A minibinder against Leptospira dCTP deaminase

The target was the dUMP-forming dCTP deaminase of Leptospira borgpetersenii serovar Hardjo-bovis: MILTGKEIQKRIGKDIIITPYSEKQLNPNSYNLRLHEELLIYTELPLDMKKPNLTKKQIIPESGLLLKPGILYLGRTLEFTETHHLVPMLEGRSSIGRLGMLVHVTAGFGDVGFKGFWTLEISVIQPLIVYPGVEVCQIFYHTLEGQITEYTSGKYQANQGIQPSMLYQDFEK

The starting design was a helical minibinder of 82 residues: GLRELSEEELKEFAEEFAQELIDEGATAEEIAQAVADEMDGLTKRQRRILLDVAHILAARAFMSADPEEGKRFAKKANSLYR

The two are predicted to dock like this:
Amino acid sequence: MILTGKEIQKRIGKDIIITPYSEKQLNPNSYNLRLHEELLIYTELPLDMKKPNLTKKQIIPESGLLLKPGILYLGRTLEFTETHHLVPMLEGRSSIGRLGMLVHVTAGFGDVGFKGFWTLEISVIQPLIVYPGVEVCQIFYHTLEGQITEYTSGKYQANQGIQPSMLYQDFEK
Amino acid sequence: GLRELSEEELKEFAEEFAQELIDEGATAEEIAQAVADEMDGLTKRQRRILLDVAHILAARAFMSADPEEGKRFAKKANSLYR
């Protein structure tokens, strides 16, 4: 079952933290999240699954930044979210997708108890000028049925920014 | 002043600033006001950095302890991003 926007609003400060929060960002069944001004770009090509792959920071200015096809931009949501008893999920928005801007969250499936900023995998099909603070994706919440396995490791860091791929660690065993 | 700090130094200041207020038992409204006062004279980028660090710490401190205070802080924080 998916929470309605009214139920998301009712649960703010309880099972759901979204901060900063605005009621104007509620949809009937989701909440829109804004693009933060920081991006990471991989600096060395080709990418190698077995390497950490170096990145550099790029700031999206208020006047706009031209994104180019063929480049992966890693961004993050402006909002910090924290979710309990629910599965948070991110999805793109049709208005954004119709400009050829692809905003993806790998798996799109958050863990129960996730807290932090969402790393966004951004690409464009055609050259596109983007701006900070635009509502580029939306979060929605599934209820759960059954007993969940508690995940208590503390591995997730609430204050981390954009996180590039850590796949290389799987090859270091 | 704060305007002369590097971005990394400003993040460290913001963490210490917000954590001290939380430790002193400041309310969400008091933290939001204290952050707003420190933003005076900063560039828009510096204000964003201060807000990002401070509001995360405050939101996490209020999460389970006082949900209505947490909701008030989240709404107030949004107005400061404008």
């Amino acid at each position: 079952m998916i929470l309605t926007g009214k139920e998301i609003q009712k649960r703010i400060g309880k099972d759901i933290i979204i901060t900063p929060y605005s009621e104007k960002q509620l949809n009937p069944n989701s909440y829109n999240l804004r693009l933060h001004e920081e991006l990471l770009i991989y600096t060395e090509l080709p990418l190698d699954m077995k390497k950490p792959n170096l990145t550099k920071k790029q700031i999206i200015p208020e006047s706009g930044l031209l994104l180019k096809p063929g480049i992966l931009y890693l961004g993050r949501t402006l909002e910090f979210t924290e979710t309990h008893h629910l599965v948070p999920m991110l999805e793109g928005r049709s208005s954004i997708g119709r400009l050829g801007m692809l905003v993806h969250v790998t798996a799109g499936f958050g863990d129960v108890g996730f807290k932090g900023f969402w790393t966004l995998e951004i690409s464009v099909i055609q050259p596109l000028i983007v701006y900070p603070g635009v509502e580029v994706c939306q979060i929605f919440y599934h209820t759960l049925e059954g007993q969940i396995t508690e995940y208590t490791s503390g591995k997730y860091q609430a204050n981390q920014g954009i996180q590039p791929s850590m796949l290389y660690q799987d090859f270091e065993k | 002043g704060l305007r002369e700090l590097s971005e990394e130094e400003l993040k460290e200041f913001a963490e210490e600033f917000a954590q001290e207020l939380i430790d002193e038992g400041a309310t969400a409204e008091e933290i939001a006001q204290a952050v707003a006062d420190e933003m005076d004279g900063l560039t828009k980028r510096q204000r964003r950095i201060l807000l990002d660090v401070a509001h995360i710490l405050a939101a996490r401190a209020f999460m389970s302890a006082d949900p209505e205070e947490g909701k008030r802080f989240a709404k107030k924080a949004n107005s400061l991003y404008r």

Every structure and binding outcome here was computed, not measured.

The site was a patch of strands and loops on the target, where T19, P20, Y21, L78, F80 and F117 offered packing surface among charged neighbours. From helix 3 of the binder, I56 lay against target F80 and F117, M63 reached target I17 and H84, and D52 paired with target R76. Binder K44, R45 and R48 faced an acidic stretch made up of target E37, E38 and E62. Helix 4 ran past target P20 and Y21, with a backbone hydrogen bond from binder A74 to Y21.

In the first round, the E7->Q and P67->H form of the binder was predicted to grip the target about as tightly as the start. Glutamine gave up the salt bridge from E7 to target K57, while histidine kept the proline's contact with target K14 and added G13. Either both changes mattered little or they offset each other. The starting sequence remained the working design.

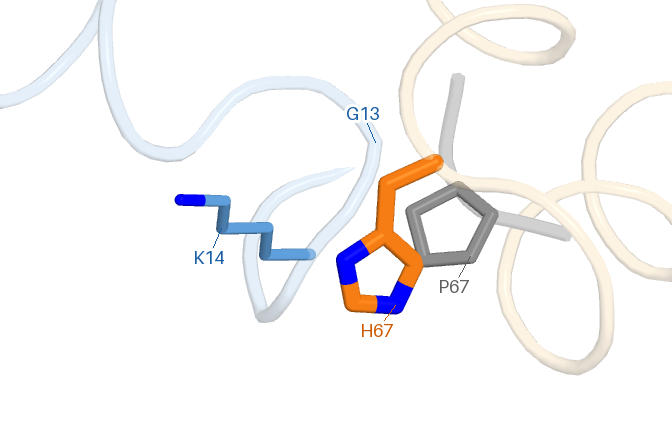
P67->H beside target G13 and K14, with the old side chain gray, the new one orange and target residues blue. Each close-up shows one of several predicted models, with close polar atoms joined by dashes; the description keeps to bonds found in a majority of the models.

In round two, the D52->H and K71->D changes hurt predicted binding. D52 had made a salt bridge to target R76 and a hydrogen bond to H36, and K71 had rested on target I12. The variant could not be placed reliably, so its contacts were unknown. Removing the acid opposite R76 was a plausible cost, though the charge reversal at 71 may have contributed. Neither was kept.

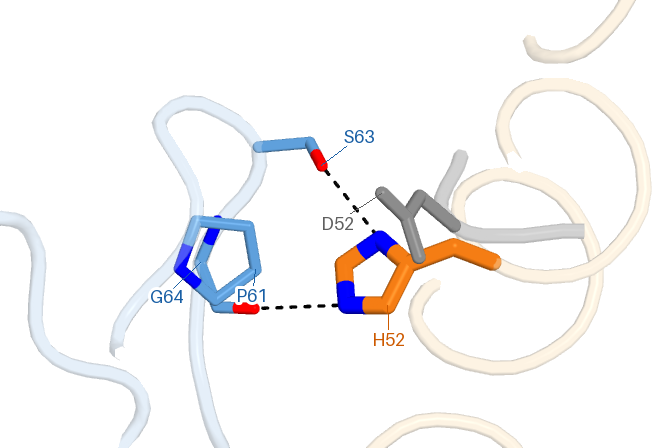
D52->H with target P61, S63 and G64, the old binder overlaid on the new pose.

Under K71->W and K75->H, in round three, the computed affinity moved sharply downward, and the pair was dropped. The lysines had lain against target I12 and Y21 respectively, with K75 also pairing with target E23. Rigid rings may have fitted poorly where flexible chains had been, but there was no trustworthy complex in which to check.

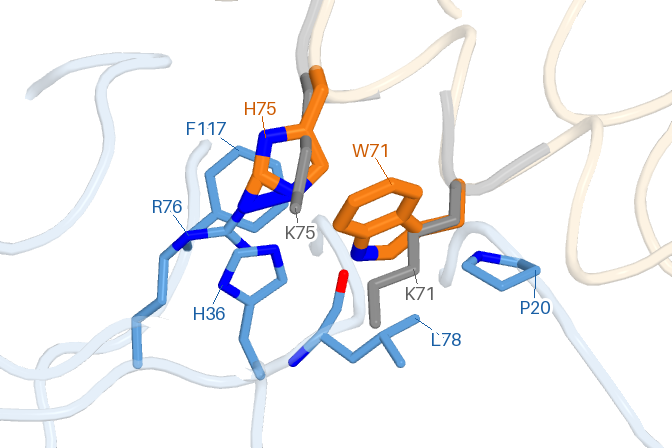
K71->W and K75->H with target P20, H36, R76, L78 and F117, the old binder overlaid on the new pose.

The round-four binder, with D52->Q, I56->D, P67->Y and K75->E, was expected to bind far less avidly than the working design and was discarded. Its position on the target was uncertain. Judging from the old contacts, it neutralized the partner of target R76 and put a carboxylate where isoleucine had covered target F80 and F117. Either could be costly, although no single substitution could be blamed.

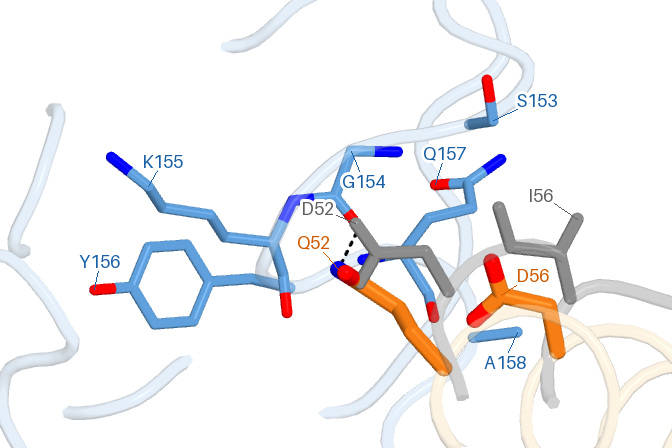
D52->Q and I56->D with target S153 through A158, the old binder overlaid on the new pose.

In round five, A59->H, M63->S, P67->Q and A77->R pushed predicted binding far downward and were set aside. The alanines had sat against target T19 and P20, M63 had spanned target K14, I17, E82 and H84, and P67 had touched K14. No convincing arrangement emerged. Crowding at the alanine sites and lost packing at 63 were reasonable suspects.

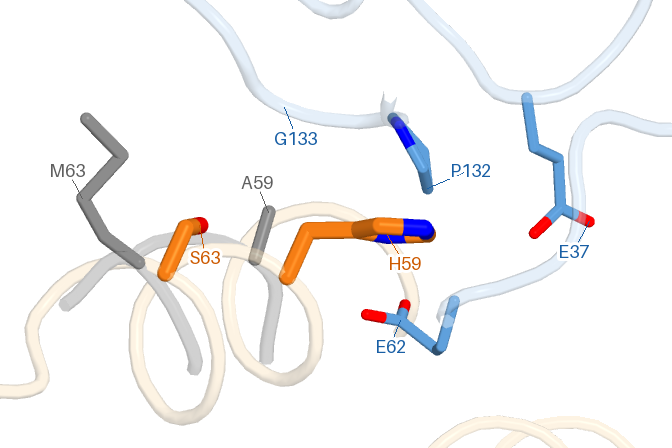
M63->S and A59->H with target E37, E62, P132 and G133, the old binder overlaid on the new pose.

Round six, R48->K with N78->D, left the binder holding the target much less tightly in the prediction. R48 had paired with target E37, while N78 had lain on target P20 and Y21 and hydrogen-bonded to R34. The variant had no dependable placement, and the old contacts did not explain so large a loss from such modest changes. The working design stayed as it was.

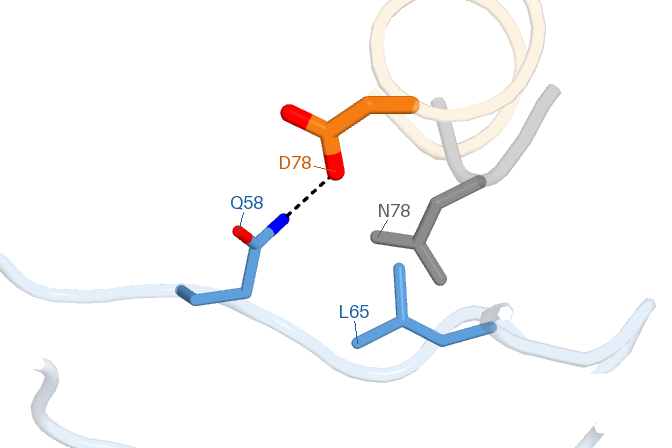
N78->D with target Q58 and L65, the old binder overlaid on the new pose.

In round seven, the K44->H and R45->N form was modelled as gripping about as tightly as the working design. Salt bridges to target E62, E37 and E38 gave way to hydrogen bonds from H44 to target E37 and from N45 to target K57, whose like charge had been close to R45. Those salt bridges therefore seemed replaceable, but the pair was not carried forward.

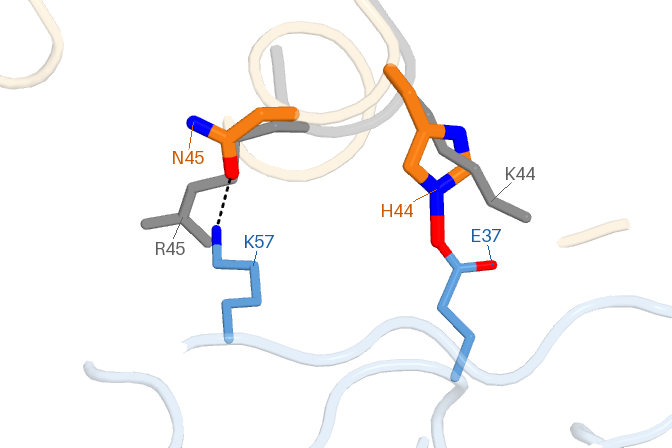
K44->H and R45->N beside target E37 and K57.

In round eight, the D52->E and N78->D changes helped predicted binding, and both entered the working design. The longer E52 lost the hydrogen bond to target H36 but kept the salt bridge to R76 and reached F117. D78 turned a hydrogen bond with target R34 into a salt bridge while staying against Y21. Matching each arginine with an acid probably accounted for the gain. Since N78->D had also appeared in round six, that loss more likely arose from R48->K or from the combination.

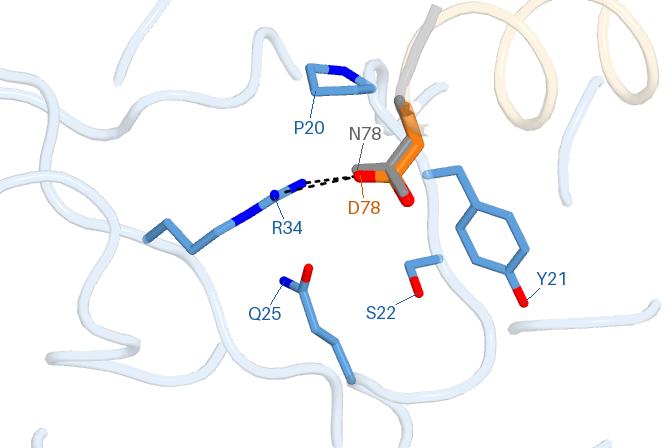
N78->D among target P20, Y21, S22, Q25 and R34.

Under E29->D, H55->N, K75->E and A77->V, in round nine, the computed affinity moved upward, and all four were kept. N55 stayed on target T19 but let go of P20, and E75 stayed on target Y21 but lost the lysine's salt bridge to E23. V77 only grazed target P20, and position 29, in helix 2, had no lasting contact. Binder D78 did regain packing against P20, but the contacts gave no clear reason for the improvement.

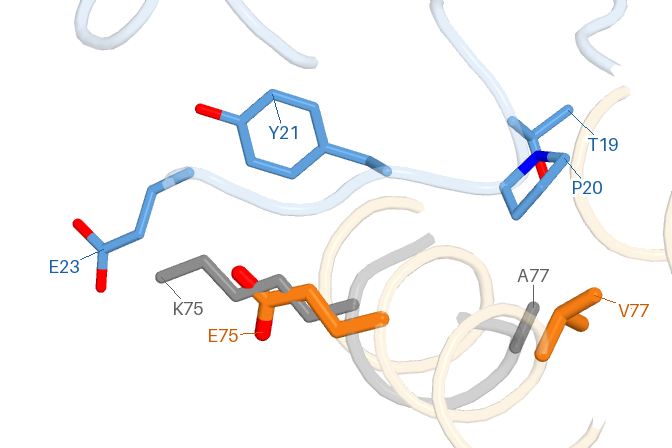
K75->E and A77->V with target T19, P20, Y21 and E23.

The round-ten binder, with V35->I and L57->E, was expected to bind far more avidly than the working design and replaced it. Neither position 35 in helix 2 nor 57 in helix 3 touched the target consistently, before or after. Elsewhere, binder E7 lost its salt bridge to target K57 and R45 its packing on target E38, so contacts did not explain the gain. An effect on the packing of the binder's own helices was one possibility.

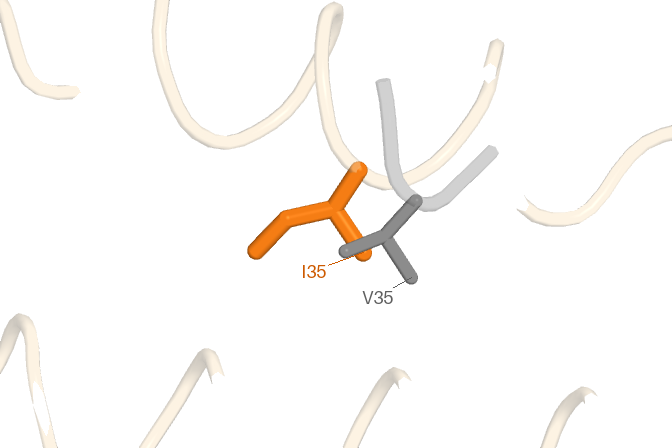
V35->I in the binder, with no target residue near enough to draw.

In round eleven, I56->W and M63->I pushed predicted binding steeply downward and were rejected. Tryptophan kept target F80 but exchanged F117 for A158 and Q160, while I63 kept target I17 but exchanged D15 and H84 for F80 and E82. Between them, binder A59 came off target T19, and R60 lost target F80 and its salt bridge to E82. The large ring, the branched residue at 63, or both may have unseated helix 3.

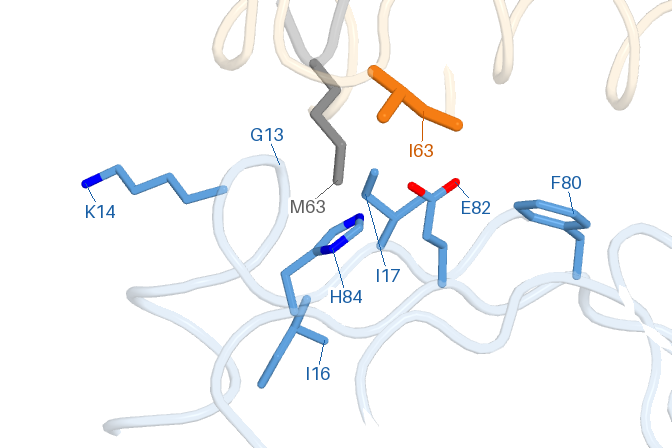
M63->I among target G13, K14, I16, I17, F80, E82 and H84.

Round twelve combined R48->E, I56->V, M63->N and A74->K, which left the modelled hold on the target much weaker. None was retained. R48 had by then only brushed target H36, but the other substitutions shortened the side chain on target F80 and F117, made the one on I17 polar, and added bulk where the backbone bonded to Y21. With no reliable structure for the variant, these remained possible causes only.

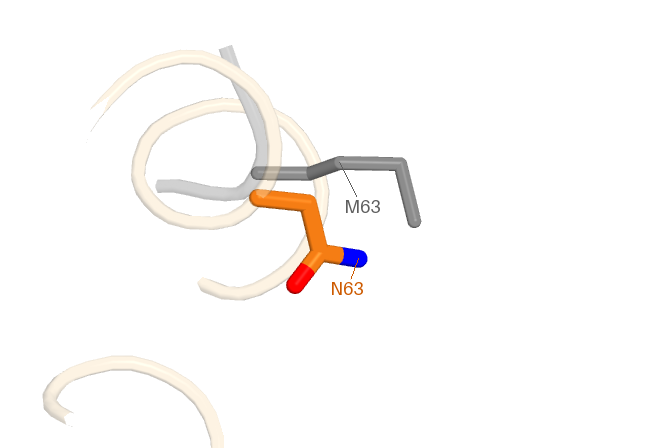
M63->N, the old binder overlaid on the new pose, with no target residue near enough to draw.

In round thirteen, the E52->D and I56->E form was predicted to grip less tightly and was not adopted. D52 recovered the hydrogen bond to target H36 but lacked the salt bridge to R76. E56 still touched target F80, yet neither position now reached F117, and binder R60 again lost target F80 and E82. A shorter acid at 52 and a charge against the phenylalanines both seemed poorer matches.

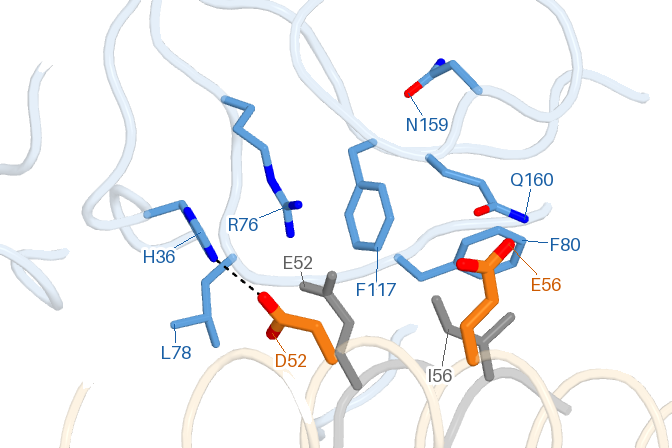
E52->D and I56->E with target H36, R76, L78, F80 and F117.

In round fourteen, the N55->M and M63->N changes hurt predicted binding badly and were also left behind. M55 gave up a hydrogen bond to target T19 while spreading onto P20 and F117. N63 kept target I17 and hydrogen-bonded to E82, but lost D15 and H84. Meanwhile binder I56 and R60 both left target F80, and A59 left T19, suggesting that the new contacts came at the expense of the fit of the whole helix.

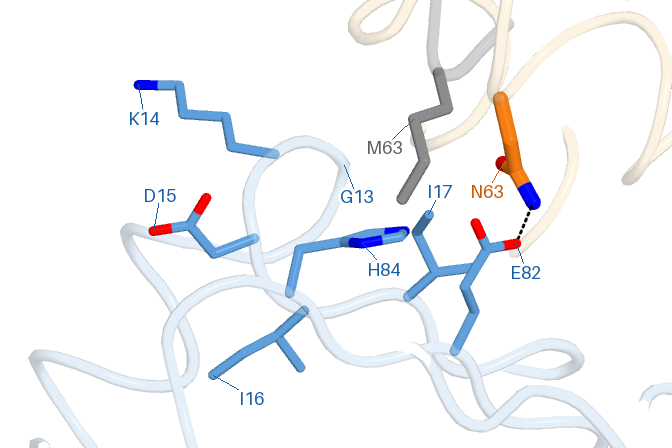
M63->N among target G13 through I17, E82 and H84.

The best design was the one from round ten, predicted to bind far better than the start. It carried E29->D, V35->I, D52->E, H55->N, L57->E, K75->E, A77->V and N78->D.

Its sequence was: GLRELSEEELKEFAEEFAQELIDEGATADEIAQAIADEMDGLTKRQRRILLEVANIEAARAFMSADPEEGKRFAEKVDSLYR

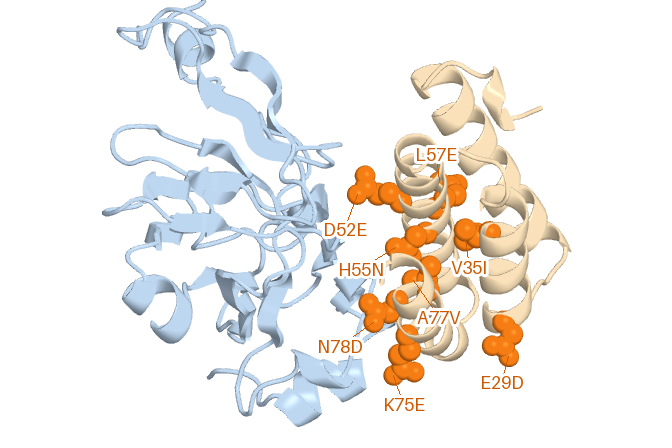
The whole final complex, with the target pale blue, the binder pale orange and side chains that differ from the start as orange spheres.

For this target, the predictions favored a binder with moderately sized hydrophobic residues along helix 3: isoleucine at 56 on target F80 and F117, and flexible methionine at 63 on target I17 and H84. They favored acids opposite the target's arginines, glutamate at 52 for R76 and aspartate at 78 for R34. Binder N55 and A59 covered target T19, while A74, E75, V77 and Y81 lined target P20 and Y21. I35 and E57 were favored as a pair despite making no steady contact, whereas the salt bridges from binder positions 7, 44, 45 and 75 appeared dispensable.

The predictions went against variants that removed the acid at 52, charged or resized 56, replaced M63 or K71, or put large residues at 59 or 74. Each of those substitutions came with others, so the cautions were firmest where the losses recurred most, at 56 and 63.